# Designing a nanobody against a DUF4440 domain

The target is a DUF4440 domain-containing protein from Paracoccaceae.

Target sequence: MTPEDLPKLYASAFGKGDAETVGTWLAPDADVVTLTGGLAEGAEEARSLMRSEFAGIFAGAKLVSGKGRLRPLGPGATILTQRYVVAGARDETGAELPRIGCQLTAMLVATREGWRVVNWALVAV

Starting nanobody, numbered sequentially along the chain: QVQLVETGGGLVQPGGSLRLSCTASGFTFRFRIMTWYRQAPGKQRELVAVITPSGGDTNYTDSVRGRFTISRDNTKNMVYLQMNSLKPEDTAVYYCNVIFGGSWGQGTQVTVSS

Computed backbone of the complex, before any changes:
């Protein structure tokens, strides 16, 4: 996973409900905010939270990619901002929600083991 | 804990208008998707309207589109539902909620009758 590829890889994983692949991108101490307002501190909490959301609100949902941007902070750190539209999400009663515009903001750092996300925020806009 | 207080319901004639208000607390309101639901006697609770945190995107169930407007004031932690051209079919208890909120308020009764 690289910062340039992350937007496409996330849209693919989202459409498959693949929380485990998304979880492999997270640093062990990553901070995560999900679209539902769920908060996770650390990769284990984040995997659990994302797994439950893919089984619920996002089951059968997809991301439609919009504008994306990388802001380098140095040779080994960058901020990704990526616009998406969520189509096919469902509320807690199972009713289909309208399309939801959102933005992913992620902070990535290069490590000896590759790029890792240290902060992930997916927020409705 | 999430708390939601709905107000503004009442008895109104067909064709009339009402404005519902919802005061929300117990979460970071400005970052959350807010909703209005309604429950008519003998029916399941149904989604009426949804609004994004910025207020820039809204959507509605088909039966109210063009008649109802959802809005929010992030400085006051309030959500509103402006209901125009009311019909007897709009008679229900109306509830606001945060998306995936764990609890419901008491709701506010709207009755559209001659």
């Amino acid at each position: 996973m690289t910062p340039e590829d992350l937007p496409k890889l996330y849209a693919s994983a989202f459409g498959k409900g693949d929380a485990e692949t998304v979880g492999t991108w997270l640093a062990p101490d990553a901070d995560v905010v999900t679209l539902t307002g769920g908060l996770a501190e650390g990769a284990e909490e984040a995997r659990s939270l994302m797994r439950s959301e893919f089984a619920g609100i996002f089951a059968g949902a997809k991301l439609v990619s919009g504008k994306g941007r990388l802001r380098p902070l140095g040779p080994g750190a960058t901020i990704l901002t990526q616009r998406y539209v969520v189509a096919g999400a469902r509320d807690e009663t199972g009713a289909e929600l309208p399309r939801i515009g959102c933005q992913l903001t992620a902070m990535l750092v290069a490590t000896r083991e590759g790029w890792r996300v240290v902060n992930w925020a997916l927020v409705a806009v | 804990q999430v708390q939601l207080v709905e107000t503004g319901g009442g008895l109104v004639q067909p064709g009339g208008s009402l404005r519902l208000s919802c005061t929300a607390s117990g979460f970071t309101f400005r970052f959350r998707i807010m909703t209005w639901y309604r429950q008519a006697p003998g029916k399941q609770r149904e989604l009426v309207a949804v609004i994004t945190p910025s207020g820039g995107d809204t959507n509605y169930t088909d039966s109210v589109r063009g008649r109802f407007t959802i809005s929010r004031d992030n400085t006051k932690n309030m959500v509103y539902l402006q209901m125009n051209s009311l019909k007897p079919e709009d008679t229900a208890v109306y509830y606001c909620n945060v998306i995936f909120g764990g609890s419901w308020g008491q709701g506010t009764q709207v009755t559209v009758s001659s």

All structures and outcomes here are computed by a structural model, so they are plausible predictions that no measurement has confirmed.

## The CDR3 tip and its flanking loops

Round 1. In the binder's CDR3, Ile99 rests against target Leu97, and Phe100 against target Thr36, Ile57 and Asp91. What do I99V and F100W do?

Prediction: The pair is predicted to boost binding and becomes the running best. Val99 keeps the Leu97 contact. Trp100 additionally reaches target Leu35, Phe58, Glu92 and Leu97 and hydrogen-bonds to the Arg90 backbone, while the binder's backbone at 100 and 101 bonds to Glu92. The larger indole, with its NH donor, probably suits this partly hydrophobic site, though neither substitution is tested alone.

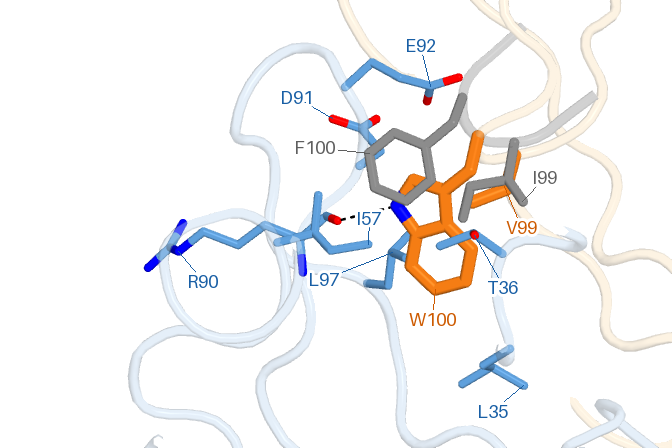
F100W and I99V near target Leu35, Thr36, Ile57, Arg90 and Leu97, with old side chains gray, new ones orange and target residues blue. Dashes in these pictures mark polar contacts in a single prediction; some don't hold up in repeat predictions, and the text doesn't count them.

Round 2. Thr52 and Ser54, in the binder's CDR2, now only graze target Val125. How do T52Y and S54A fare?

Prediction: They score far below the running best, and the model finds no reliable binding arrangement. Tyrosine may be too bulky beside the target's C-terminus.

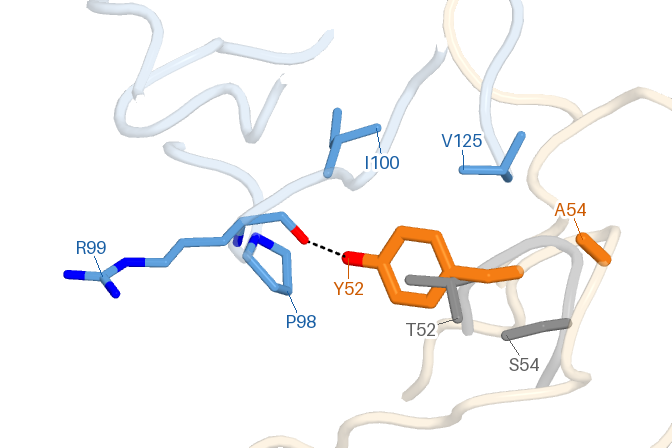
T52Y and S54A with target Pro98, Arg99, Ile100 and Val125.

Round 3. In CDR1, binder Phe31 lies against target Val123, and Arg32 hydrogen-bonds to the target's Thr36 backbone. CDR2's Pro53 meets target Ala124 and Val125. What follows from F31L, R32H and P53R?

Prediction: They are predicted to destabilize the complex severely, leaving its geometry uncertain. Histidine lacks arginine's reach, and a charged residue at 53 may suit its nonpolar neighbors poorly, but the effects cannot be separated.

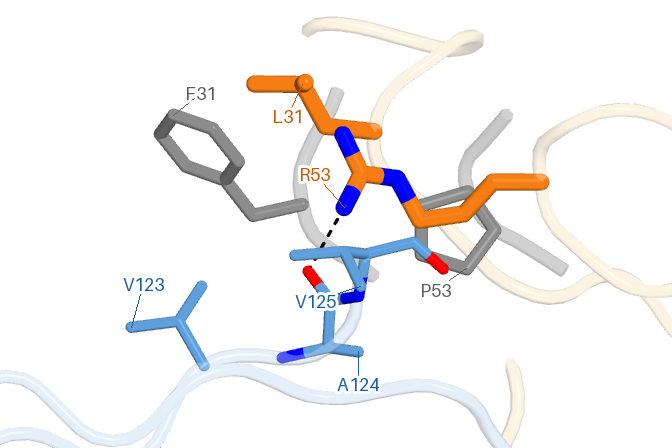
P53R and F31L beside target Val123, Ala124 and Val125.

Round 4. Binder Val99 touches target Leu97, and Trp100 spans the patch around target Leu35, Ile57 and Phe58. What is the effect of V99L and W100D?

Prediction: Predicted binding is greatly reduced, with no dependable placement of the nanobody. Aspartate probably leaves the patch uncovered and brings negative charge near target Asp91 and Glu92.

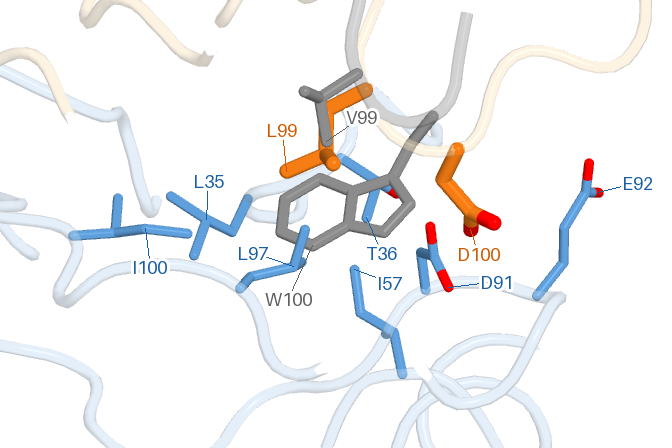
W100D and V99L among target Leu35, Thr36, Ile57, Asp91, Glu92 and Leu97.

## The target's C-terminus and Glu92 loop

Round 5. Binder Ile33, in CDR1, contacts target Ile100 and Ala124, while Thr52 skims target Val125. What happens with I33V and T52N?

Prediction: This variant scores above the running best and replaces it. Val33 touches its partners only lightly, Asn52 sits against Val125 and hydrogen-bonds to its backbone, and binder Trp100 now meets target Ile100. A compact amide may suit the chain end, and the smaller valine may let the surfaces settle closer.

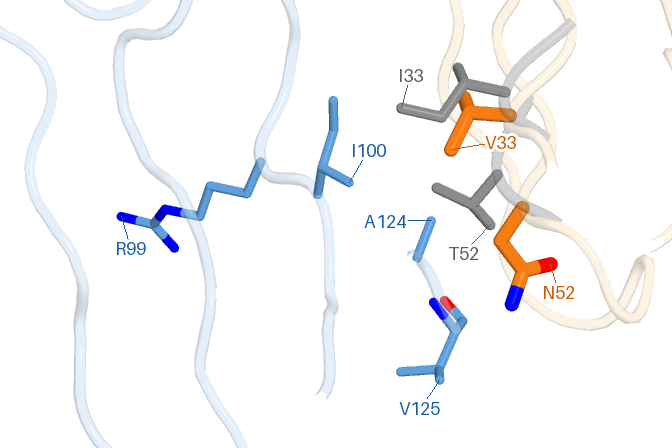
I33V and T52N with target Arg99, Ile100, Ala124 and Val125.

Round 6. In CDR3, binder Val98 brushes target Glu92, and the Gly101 backbone hydrogen-bonds to it. How does the complex respond to V98M and G101P?

Prediction: The pair is predicted to be highly damaging. Met98 makes no lasting contact. Pro101 touches Glu92, but the bonds to it from binder positions 100, 101 and 102 vanish. Proline has no backbone NH to donate and probably reshapes the loop too.

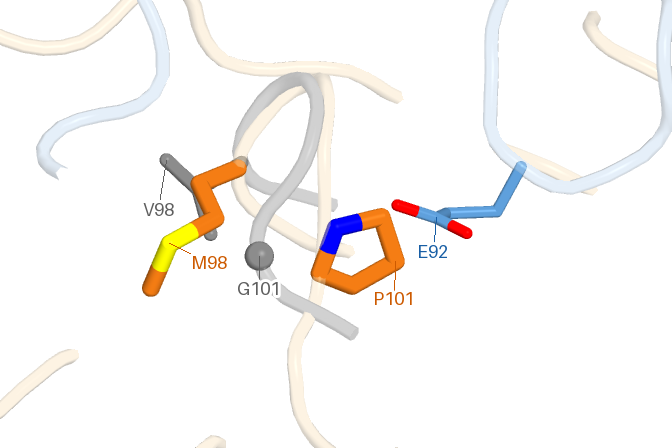
G101P and V98M beside target Glu92.

Round 7. Binder Arg32 bonds to the target's Thr36 backbone, Pro53 meets target Ala124 and Val125, and CDR2's Asp57 has no regular partner. What do R32K, P53V and D57Y bring?

Prediction: They are predicted to diminish binding sharply. Tyr57 bonds to the target's Arg99 backbone and Val33 presses on Ala124, but Lys32 loses Thr36, Val53 keeps only Val125, and binder Trp100 and Gly102 lose their bonds to Glu92. Lysine may be a poor stand-in for arginine's broad guanidinium group.

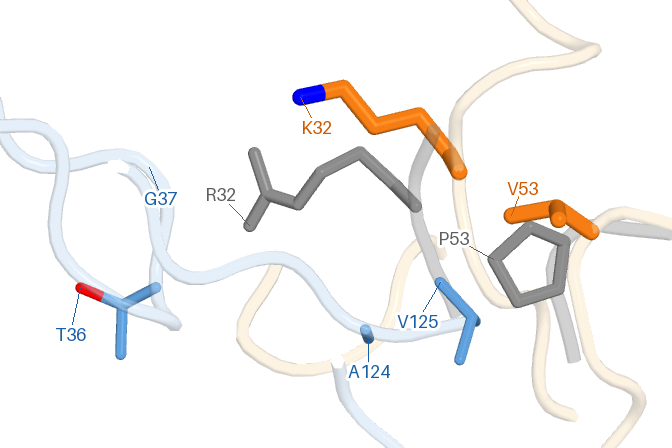
P53V and R32K with target Thr36, Gly37, Ala124 and Val125.

## CDR2 and the target's Pro98–Arg99 loop

Round 8. Binder Phe31 lightly touches target Ala124, while Gly56 and Asp57 in CDR2 have no consistent contacts. Where do F31E, G56S and D57Y lead?

Prediction: The variant falls far below the running best and cannot be docked convincingly. Glutamate may be unwelcome beside the target's nonpolar final strand.

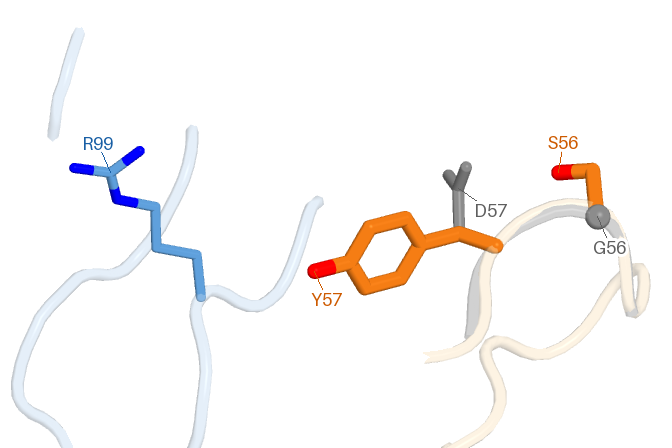
D57Y and G56S near target Arg99, overlaid on the earlier design's pose.

Round 9. Binder Gly56 and Asp57 again start without regular partners. What do G56S and D57Y do by themselves?

Prediction: Predicted binding is reduced, though less than in round 8, which implicates F31E there. Ser56 stays clear of the target, and Tyr57 grazes target Pro98 and Arg99. The contacts do not explain the loss; the loop may prefer glycine's flexibility.

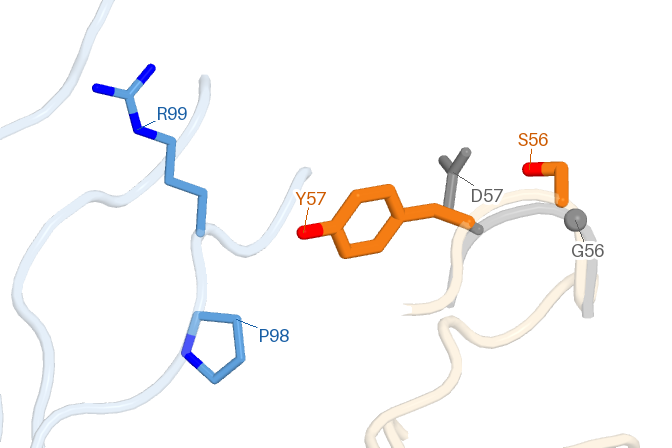
D57Y and G56S near target Pro98 and Arg99.

Round 10. In the binder's CDR2, Pro53 contacts target Ala124 and Val125, and Asn59 contacts target Pro98. How do P53V and N59P compare?

Prediction: They score below the running best. Both new residues keep the same partners, so any cause is subtler, perhaps an altered loop shape.

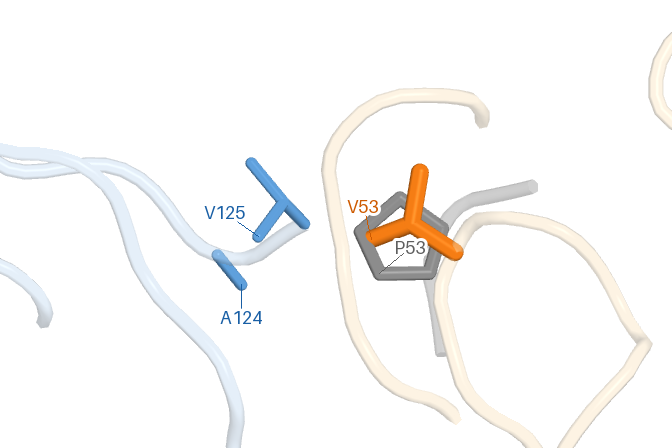
P53V beside target Ala124 and Val125.

Round 11. Binder Asp57 has no regular partner, and Asn59 lies against target Pro98. What comes of combining D57Y and N59P?

Prediction: The combination is predicted to be advantageous and becomes the running best. Tyr57 brushes target Pro98 and Arg99, and Pro59 stays against Pro98, a ring that may favor nonpolar neighbors. This casts suspicion on G56S and P53V in rounds 9 and 10, although the two new residues may instead help only together.

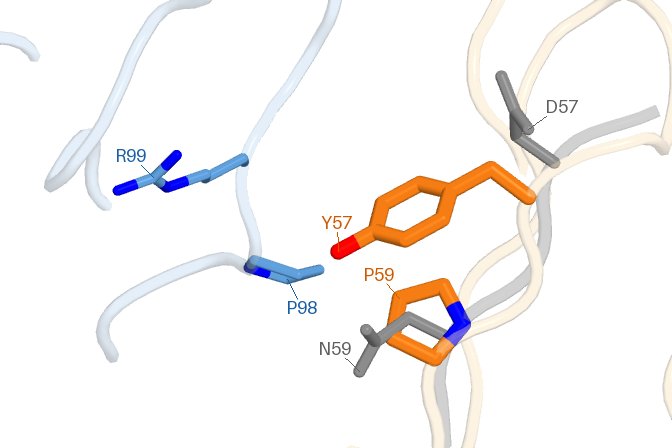
N59P and D57Y with target Pro98 and Arg99.

Round 12. Binder Phe31 contacts target Val123, Pro53 target Ala124 and Val125, and Pro59 target Pro98. What results from F31Y, P53R and P59I?

Prediction: Predicted binding is much reduced. Tyr31 merely skims Ala124, Arg53 keeps only Val125, and Ile59 retains Pro98. Binder Val33 gains Ala124, but Trp100 and Gly101 lose their hold on target Glu92. A bulky residue at 53 may shift the whole nanobody.

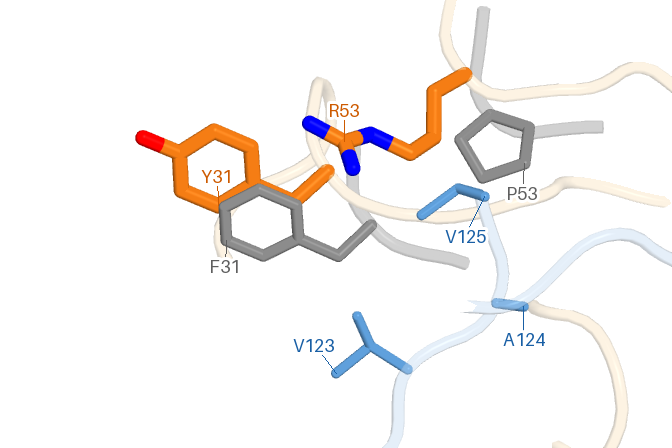
P53R and F31Y beside target Val123, Ala124 and Val125.

## CDR3 and the surrounding rim

Round 13. Binder Trp100 nestles among target residues including Leu35, Ile57, Phe58, Ala89 and Leu97, and the Gly101 backbone bonds to target Glu92. What do W100N and G101N do?

Prediction: They are predicted to destabilize the complex greatly, and no trustworthy pose emerges. Asparagine can donate hydrogen bonds but probably cannot replace the indole's broad surface.

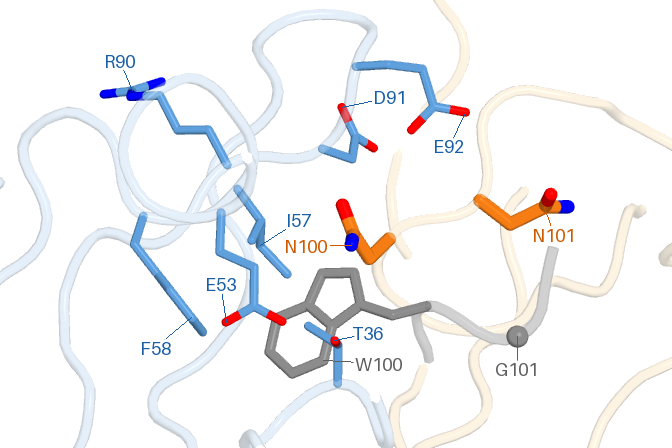
W100N and G101N with target Thr36, Ile57, Phe58, Arg90, Asp91 and Glu92.

Round 14. Binder Tyr57 grazes target Pro98 and Arg99, Trp100 covers the Leu35–Ile57–Phe58 patch, and Gly101 bonds to target Glu92. How do Y57I, W100I and G101T fare?

Prediction: They score far below the running best, with the binding mode unresolved. Hydrophobicity alone may not suffice at 100, and branched threonine may strain the loop at 101.

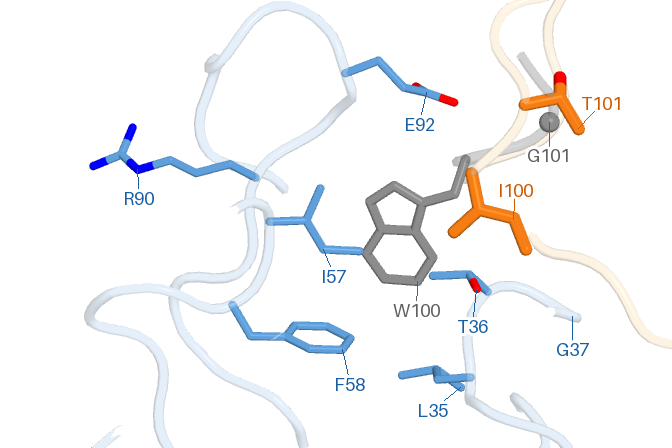
W100I and G101T near target Leu35, Ile57, Phe58, Arg90 and Glu92, overlaid on the earlier design's pose.

Round 15. Binder Pro59, Val99 and Gly101 engage target Pro98, Leu97 and Glu92, respectively. What follows from P59E, V99S and G101E?

Prediction: The set is predicted to be very damaging, and the model cannot place the binder reliably. Two nonpolar side chains become polar, and Glu101 may repel target Glu92.

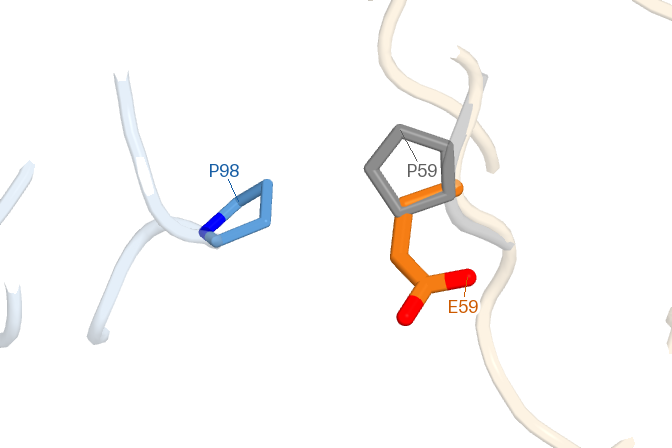
P59E near target Pro98, overlaid on the earlier design's pose.

Round 16. Binder Pro53 rests on target Ala124 and Val125, and Tyr57 skims target Pro98 and Arg99. What about P53M and Y57D?

Prediction: They are predicted to diminish binding heavily, leaving no well-defined complex. Earlier running bests accommodated Asp57, so the loss of proline's compact, rigid ring is the likelier cause.

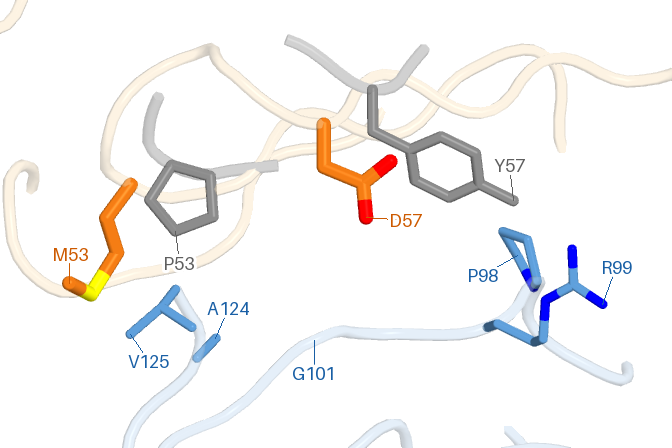
P53M and Y57D with target Pro98, Arg99, Ala124 and Val125.

Round 17. In the binder's CDR1, Arg30 has no lasting contact and Phe31 meets target Val123, while CDR3's Gly102 bonds to target Glu92 through its backbone. What do R30S, F31Y and G102D do?

Prediction: Predicted binding is improved, and all three are carried forward. Ser30 stays free, Tyr31 keeps Val123, and Asp102 only brushes Glu92. Binder Trp100 loses target Ala89 and Glu92, so the contacts do not explain the gain. Tyr31 is evidently acceptable here, pointing toward the other substitutions in round 12.

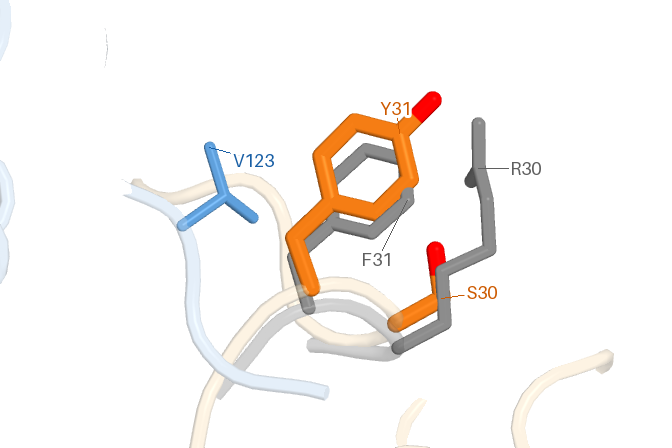
F31Y and R30S near target Val123.

## What this target wants

The best design overall combines rounds 1, 5, 11 and 17. It scores far above the start, and its interface is modelled with confidence.

Final sequence: QVQLVETGGGLVQPGGSLRLSCTASGFTFSYRVMTWYRQAPGKQRELVAVINPSGGYTPYTDSVRGRFTISRDNTKNMVYLQMNSLKPEDTAVYYCNVVWGDSWGQGTQVTVSS

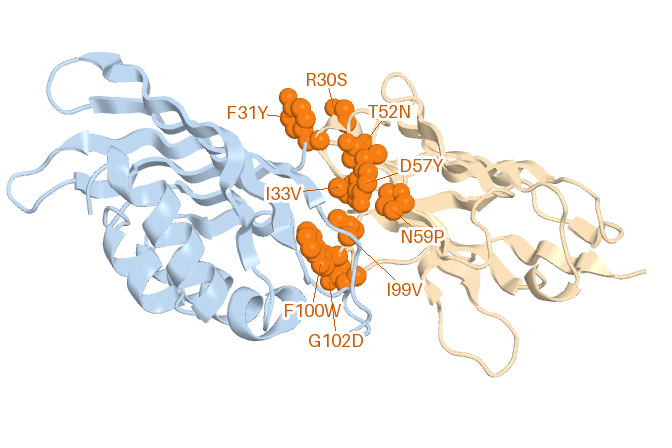
The final complex, with the target pale blue, the binder pale orange and side chains that differ from the start as orange spheres.

Above all, the predictions favor tryptophan at binder position 100, covering target Leu35, Thr36, Ile57, Phe58, Leu97 and Ile100 and bonding to the Arg90 backbone. Beside it they favor a small hydrophobic residue at 99 against target Leu97, and glycine at 101.

Around this center, they favor keeping binder Arg32 and framework Tyr37 to hydrogen-bond with the target's Thr36 backbone and Asp91, respectively. Nonpolar contacts complete the interface: an aromatic at 31 on target Val123, proline at 53 on target Ala124 and Val125, and binder Val50 and Pro59 on target Pro98.

The predictions disfavor smaller residues at 100, charge at 31, bulk at 52, and replacing Arg32, Pro53, Gly56 or Gly101. Because substitutions always come in groups, these position-by-position preferences remain inferences.